Interviewer: A tyrosine in a loop of our target, acetyl-CoA carboxylase from Paucilactobacillus, sits between the VH and VL of an antibody Fv. Numbering is sequential along each chain.

The target is: MIETVKQASELIIERLDKAFKPKLHHRYQLMVVDNVYDQTYNFFLDIWHQHNRRRSIPLHSVVTYELQFLEQVINQITANTNLTIVYINFHQQRWPLSQRIIYGRTLDVNKQRKS

The starting Fv is: VH: QVKLVESGGGVVQPGRSLRLSCEASGFLVSDNNIHWVRQAPGKGLEWVAVIKSDGGNKYYADSVKGRFTISRDNSKNTVFMQMDSLRAEDTAVYYCHRPRSSPRSPRDYWGQGTLVTVSS VL: DIQMTQSPSTLSASVGDRVTITCRASQFVLNFVAWYQQKPGKAPKLLIYKASNLESGVPSRFSGSGSETHFTLTISSLQPDDVATYYCQETFGPPFTFGQGTKVEIK

Here is the predicted structure of the unmutated complex.
């Protein structure tokens, strides 16, 4: 009925494990996108091969649109992976539990390099 | 029944003001993001503004920033758009829109629109 | 701001034809794209959300695909009821920009 922190984190970890196969000359990161339009937090696995364009594989969309819920999901995921996590569209919001500022970036930087 | 009803459109001269209303029924505006989208006669859709459910955050298209103000009255279950310093290019049908946002807004709903005509 | 470039502007096809409309974003929008249908004098109607998810009540002949910057709306077998103007919209972040629209007509 309502997705729990455990259910969300386990699903993301499961899908990450299925998609993440460390390979030579590949770079990987977990990307979390705040989508204010549909009020979701969206998880992607980003993959680069050498100098090719980034590929972003969707893992899960968290529909519980509460920053404290997201922080708990992130904490569970980081207990199970050392991947870098990048935050998109969070606009320097502050994590409710840890009180750390969420430093993010935009995808515009990658687009500019392509042109 | 989910329903959005716009009102407040009309004919005004450039430089004047209008206030549009979007009255919701079947859901609470305080639980939902509510958007304004406009369409000039014979033209395409243009996103104008949103007021977020959290009660504080508002975003505007550059074409209206500084002139239009979106607001909300929860006791009337109504979203407003105050339009100041109106220009001819603001002539359009103005739609109130509640996008799909599962689980809070499991379906996409639009009002029927209200016409604003800005002419001298 | 993100620009959404939609093509073609007008499309004329026969009943039963496969129709494809494209939309390109000026920046990466991941899968945050919606498609709308609008008939004259009516409000738009959502067809597809998050690039490929069919909205409830929309006929299965409609489908969406794409990611990152290139997106398509496909009508597998054009019907007379599908005569309308179609819009893509990026739903990645405000401002939530629409494409210019594609008017679909029957030959």
């Amino acid at each position: 009925m309502i997705e729990t922190v455990k259910q969300a984190s386990e699903l993301i970890i499961e899908r990450l494990d299925k998609a993440f196969k460390p390979k030579l000359h590949h770079r990987y990161q977990l990307m979390v996108v705040d989508n204010v339009y549909d009020q979701t937090y969206n998880f992607f696995l980003d993959i680069w091969h050498q100098h090719n364009r980034r590929r972003s594989i969707p893992l899960h969309s968290v529909v519980t649109y509460e920053l404290q819920f997201l922080e708990q999901v992130i904490n569970q995921i980081t207990a199970n992976t050392n991947l870098t996590i990048v935050y998109i569209n969070f606009h320097q919001q502050r994590w409710p539990l840890s009180q750390r500022i969420i430093y993010g970036r935009t995808l515009d930087v990658n687009k500019q390099r392509k042109s | 029944q989910v329903k959005l009803v716009e009102s407040g459109g009309g004919v005004v001269q450039p430089g004047r003001s209008l206030r549009l209303s979007c009255e919701a029924s079947g859901f609470l505006v305080s639980d939902n993001n509510i958007h304004w989208v406009r369409q000039a006669p014979g033209k395409g859709l243009e996103w104008v503004a949103v007021i977020k459910s959290d009660g504080g955050n508002k975003y505007y298209a550059d074409s209206v920033k500084g002139r239009f103000t979106i607001s909300r009255d929860n006791s009337k279950n109504t979203v407003f758009m105050q339009m100041d310093s109106l220009r001819a290019e603001d002539t359009a049908v103005y739609y109130c829109h509640r996008p799909r946002s599962s689980p809070r807004s499991p379906r996409d709903y639009w009002g029927q629109g209200t016409l604003v005509t800005v002419s001298s | 701001d993100i620009q959404m470039t939609q093509s073609p502007s007008t499309l004329s096809a026969s009943v039963g034809d496969r129709v494809t409309i494209t939309c390109r974003a000026s920046q990466f929008v991941l899968n945050f794209v919606a498609w709308y249908q609008q008939k004259p004098g009516k409000a738009p109607k959502l067809l597809i959300y998050k690039a490929s998810n069919l909205e409830s009540g929309v006929p299965s002949r409609f489908s969406g695909s794409g990611s990152e910057t290139h997106f398509t709306l496909t009508i597998s077998s054009l019907q007379p009821d599908d005569v309308a103007t179609y819009y893509c919209q990026e739903t990645f972040g405000p401002p939530f920009t629409f494409g210019q629209g594609t008017k679909v007509e029957i030959k």

Designer: That is the target's Tyr37. Every structure and outcome here is a computed prediction, untested by experiment.

Interviewer: VH Asn57, in CDR-H2, has no steady target contact. Keep or cut p.Asn57Lys?

Designer: Keep; predicted binding improves, making this the parent sequence. Lysine makes no steady contact either, so the gain is unexplained.

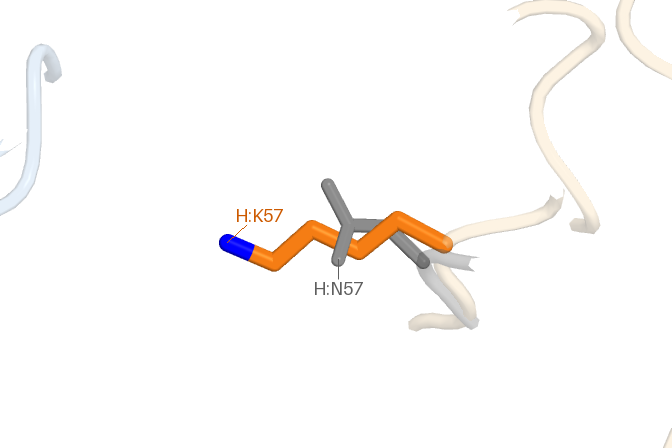
VH p.Asn57Lys, old side chain gray and new orange, with no target residue (blue in close-ups) near enough to draw. In every panel, a dashed line is a polar contact in that particular model; the text goes by what most predictions agree on, which may be fewer bonds.

Interviewer: VH His35 rests on target Tyr37, VL Leu30 lies against Met31, Phe44 and Leu107, and VL Gly93 grazes Asn89. What happens with VH p.His35Gln plus VL p.Leu30Met/p.Gly93Pro?

Designer: Predicted binding decreases sharply. Met30 adds target Val33 and Pro93 meets Leu107, but Gln35 leaves Tyr37, the pose shifts, and VH loses contacts with Val36. Those losses probably outweigh the added hydrophobic contact.

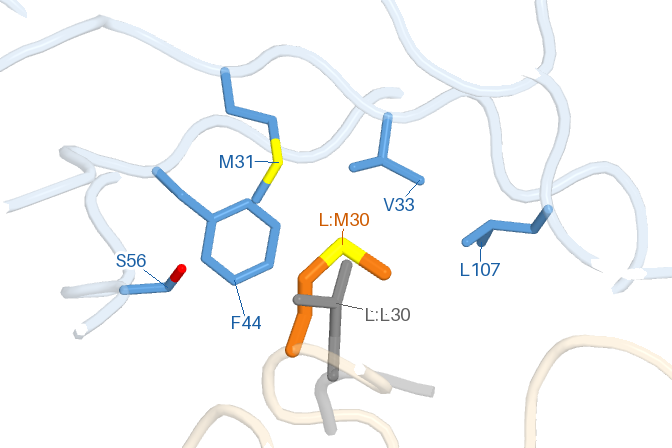
VL p.Leu30Met with target Met31, Val33, Phe44 and Leu107.

Interviewer: VH Arg104, in CDR-H3, brushes target Gln39 and Tyr65. Which way does affinity move with p.Arg104Asn?

Designer: Steeply downward in the prediction, with no reliable pose. Such faint contacts hardly explain that.

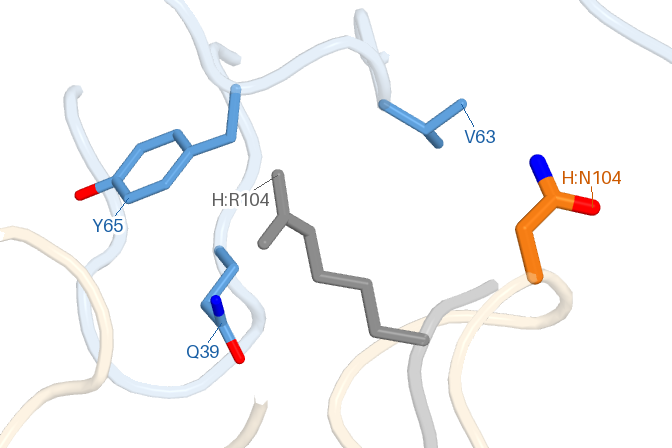
VH p.Arg104Asn overlaid on the parent pose, with target Gln39, Val63 and Tyr65.

Interviewer: VH Arg100 skims target Tyr37 and Asp38. In CDR-L3, VL Thr91 touches Tyr37 and Phe92 touches Ile88, Asn89 and Leu107, their backbones hydrogen-bonding to Asn35 and Asn89 respectively. Your call on VH p.Arg100Gln plus VL p.Thr91Arg/p.Phe92Leu?

Designer: Cut; modelled binding worsens. Gln100 only skims Asp38, Arg91 skims Asn35, and Leu92 retains just Leu107. Both backbone bonds go, as does VL Tyr36's bond to target Tyr37. Arginine may be too bulky there, though no mutation is isolated.

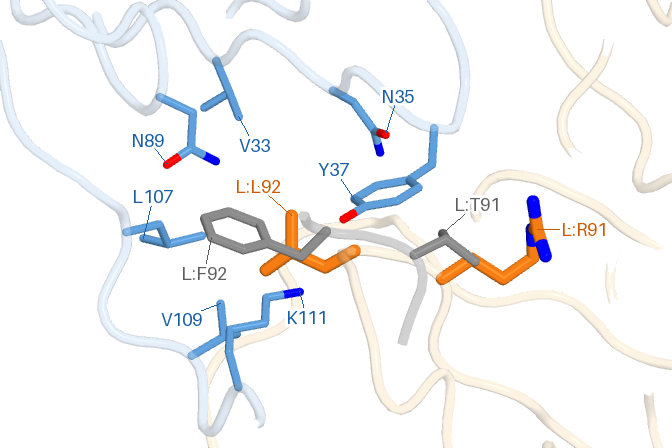
VL p.Thr91Arg/p.Phe92Leu with target Asn35, Tyr37, Asn89 and Leu107.

Interviewer: VH Ser53 hydrogen-bonds to target Gln39. Suppose we introduce p.Ser53Ile?

Designer: Predicted binding decreases. Isoleucine cannot replace the hydroxyl's bond and hardly reaches Gln39. That probably costs more than the new bonds from VH Asn33 and Lys52 repay.

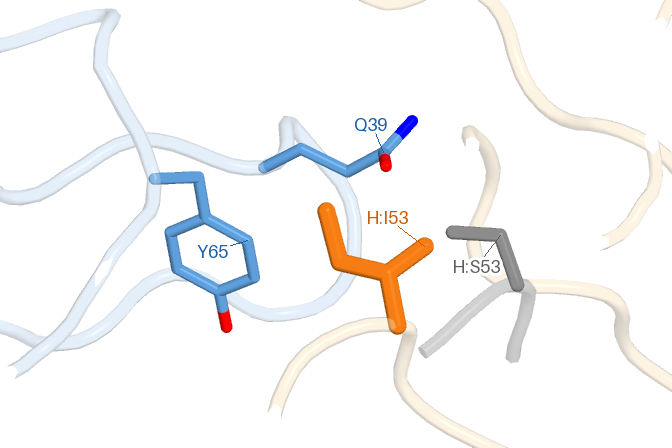
VH p.Ser53Ile with target Gln39 and Tyr65.

Interviewer: VH Ile34 and Lys57 lack steady contacts, while Arg104 still brushes target Gln39 and Tyr65. Which direction for p.Ile34Val/p.Lys57Asn/p.Arg104Asn?

Designer: Downward, by prediction. Val34 and Asn57 hold nothing steadily, Asn104 grazes Gln39, and VL Phe28 loses target Arg54. Undoing the lysine gain and removing the arginine may both contribute.

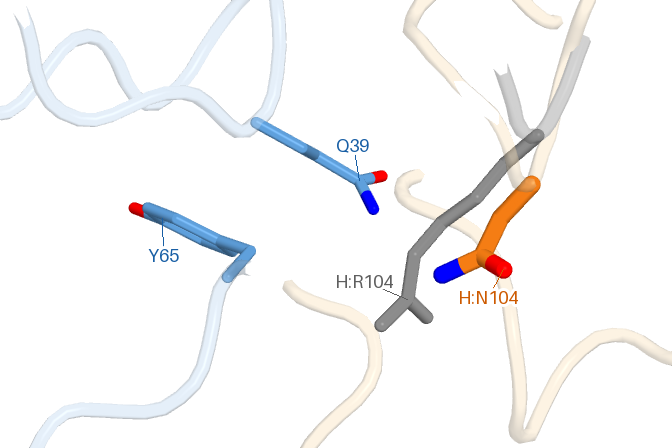
VH p.Arg104Asn with target Gln39 and Tyr65.

Interviewer: VL Phe32, in CDR-L1, covers target Val33, Asn35, Asn42 and Phe44. VL Thr91 holds Asn35 and Tyr37, and VH Ser53 bonds to Gln39. Keep or cut VH p.Ser53Tyr plus VL p.Phe32Glu/p.Thr91Ser?

Designer: Cut; predicted binding is far worse, and no convincing pose emerges. A charge on that partly hydrophobic strand surface is one plausible cause.

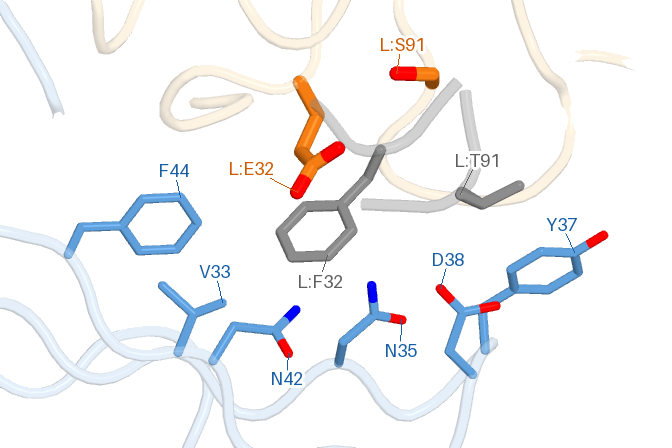
VL p.Phe32Glu/p.Thr91Ser with target Asn35, Tyr37, Asn42 and Phe44.

Interviewer: VH Ser101 hydrogen-bonds to target Gln39 and Asp38's backbone, Arg100 skims Tyr37 and Asp38, and VL Phe32 covers those strands. What happens with VH p.Arg100Ser/p.Ser101Leu plus VL p.Phe32Glu?

Designer: Computed binding decreases. None of the replacements keeps a steady contact, and the pose shifts. Losing both the serine hydroxyl and the aromatic ring likely loosens the fit.

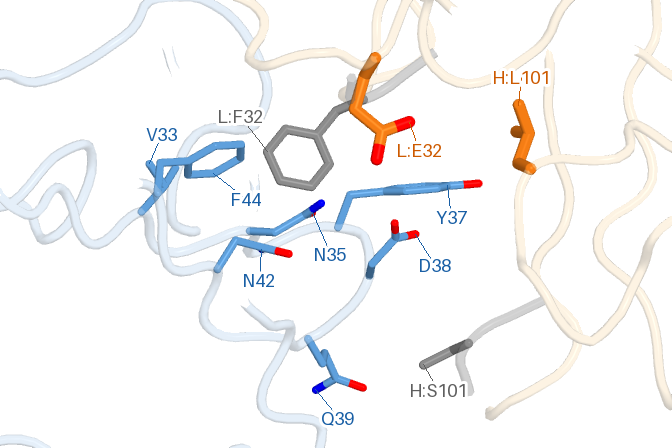
VL p.Phe32Glu and VH p.Ser101Leu with target Asp38, Gln39, Asn42 and Phe44.

Interviewer: Back to VH Arg104 and its light touch on target Gln39 and Tyr65. Where does p.Arg104His send affinity?

Designer: Far downward in the model. Histidine settles against Val63, but VH Ser101 loses its bond to Gln39. Perhaps arginine helps position the loop.

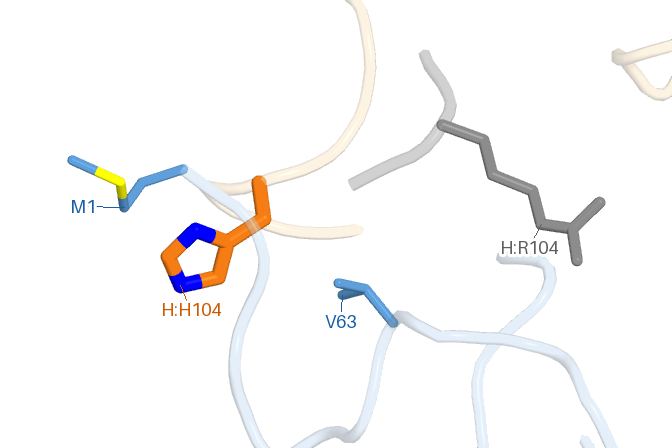
VH p.Arg104His with target Met1 and Val63, the parent overlaid on the new pose.

Interviewer: VH Pro99 and VL Phe96 both press on target Tyr37; VH Ile34 has no steady contact. Your verdict on VH p.Ile34Val/p.Pro99Ala plus VL p.Phe96Leu?

Designer: Keep; predicted binding improves, and all three enter the parent sequence. Ala99 and Leu96 still touch Tyr37, while Val34 stays clear. VH Lys52 gains a salt bridge with target Asp34 and VH Val50 meets Val36, although VH His35 leaves Tyr37 and VH Ser53 and Ser101 release Gln39. Smaller side chains may let the target loop seat better.

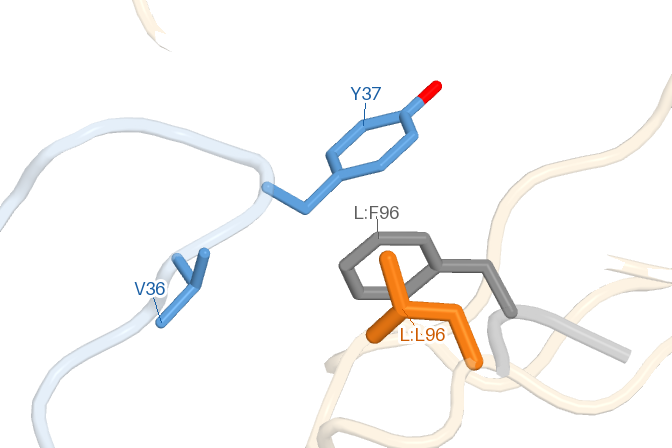
VL p.Phe96Leu with target Val36 and Tyr37.

Interviewer: Besides that bridge, VH Lys52 touches target Val36 and Tyr65 and bonds to Gln93. VH Asn32 grazes Gln39; VL Pro94 meets Val36 and Asn89. What follows from VH p.Asn32Ser/p.Lys52Trp plus VL p.Pro94Met?

Designer: Binding is expected to decrease. The pose shifts: Trp52 lies on Val36 and Tyr37, Ser32 loses contact, and Met94 just reaches Val109. Tryptophan cannot form the salt bridge, which may contribute.

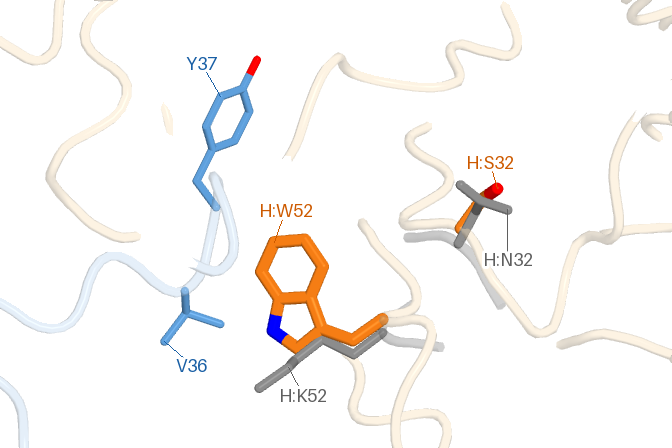
VH p.Asn32Ser/p.Lys52Trp with target Val36 and Tyr37, the parent overlaid on the new pose.

Interviewer: In this parent, VH Arg104 has no steady contact. Which direction for p.Arg104Asn now?

Designer: Sharply downward, as predicted without any dependable pose. Any role for the arginine seems indirect, perhaps through charge or loop shape.

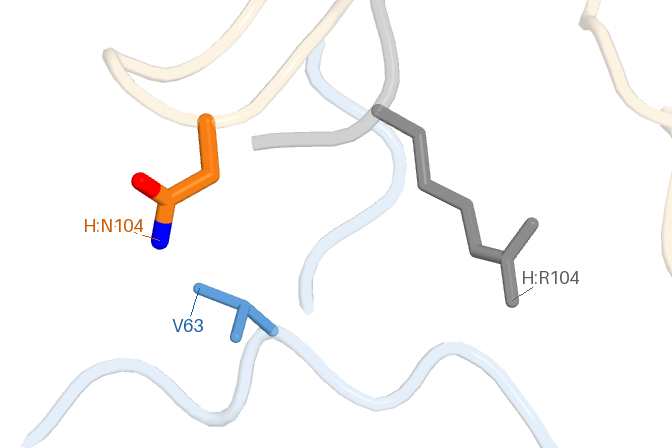
VH p.Arg104Asn overlaid on the parent pose, with target Val63.

Interviewer: VH Pro103 touches target Val63; Arg104 and Ser105 hold nothing steadily. Keep or cut p.Pro103Arg/p.Arg104Asn/p.Ser105Glu?

Designer: Keep; modelled binding improves, and this variant becomes the parent sequence. Arg103 lies against Gln39 and Tyr65, Asn104 brushes Gln39, and Glu105 makes no steady contact. VH Asn32 and Ser101 gain bonds to Gln39, and Ser102 pairs backbones with Asp38. The new arginine may substitute for the old, though it isn't tested alone.

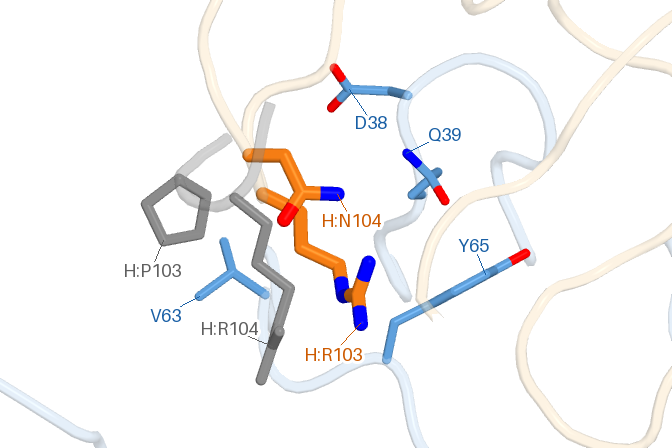
VH p.Pro103Arg/p.Arg104Asn with target Asp38, Gln39, Val63 and Tyr65.

Interviewer: VH Lys52 bridges to target Asp34, Ala99 touches Tyr37, and Arg103 lies on Gln39 and Tyr65. What happens with p.Lys52Phe/p.Ala99Trp/p.Arg103Asn?

Designer: Predicted binding decreases. The pose shifts, leaving Phe52 on Val36, Trp99 on Asp38 and Asn103 on Val63. The salt bridge and VH Asn32's and Asn33's bonds to Gln39 disappear. Lost charge and added bulk could both matter.

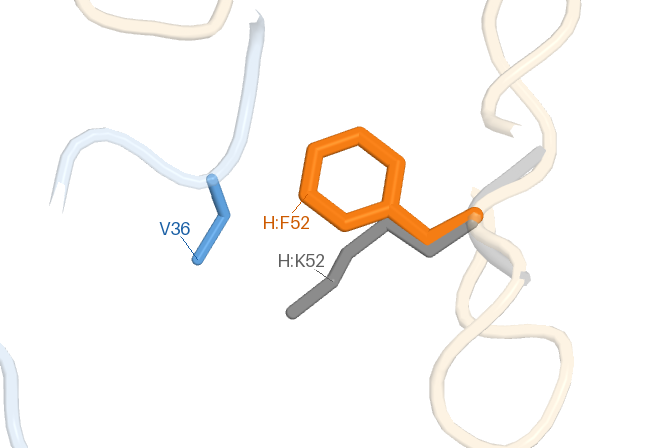
VH p.Lys52Phe with target Val36, the parent overlaid on the new pose.

Interviewer: Which design is best overall?

Designer: The one carrying VH p.Ile34Val/p.Asn57Lys/p.Pro99Ala/p.Pro103Arg/p.Arg104Asn/p.Ser105Glu and VL p.Phe96Leu. Its modelled interface is confident, and its predicted binding far exceeds the start's.

Its sequence is: VH: QVKLVESGGGVVQPGRSLRLSCEASGFLVSDNNVHWVRQAPGKGLEWVAVIKSDGGKKYYADSVKGRFTISRDNSKNTVFMQMDSLRAEDTAVYYCHRARSSRNEPRDYWGQGTLVTVSS VL: DIQMTQSPSTLSASVGDRVTITCRASQFVLNFVAWYQQKPGKAPKLLIYKASNLESGVPSRFSGSGSETHFTLTISSLQPDDVATYYCQETFGPPLTFGQGTKVEIK

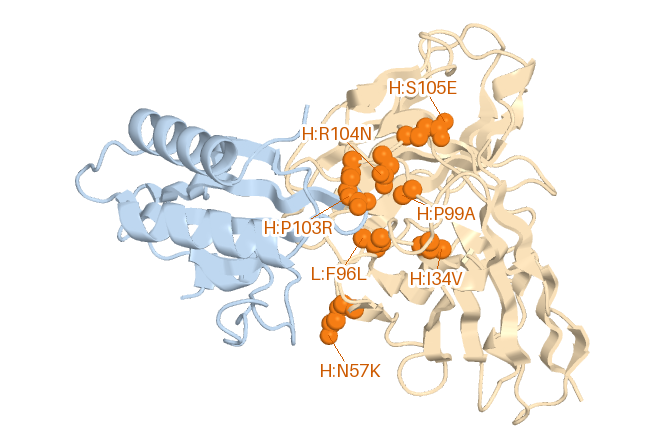
The final complex, target pale blue and binder pale orange, with mutated side chains as orange spheres.

Interviewer: What does this target want?

Designer: The predictions favor enclosing its Tyr37 with modest side chains at VH Ala99, VL Thr91 and VL Leu96, plus a hydrogen bond from VL Tyr36. Its Asp34 and Asp38 suit lysines at VH 52 and VL 50, and its Gln39 suits small polar partners: VH Asn32, Asn33 and Ser101. Hydrophobic VL Leu30, Phe32 and Phe92 cover the strands around target Phe44 and Ile88. The predictions also favor VH Lys57, which finally bonds to target His91's backbone, and an arginine at VH 103 or 104.

They disfavor leaving both those positions without arginine, and isoleucine at VH 53. Judging only from combined mutations, they also argue against aromatics at VH 52, glutamate at VL 32, and bulky replacements beside target Tyr37.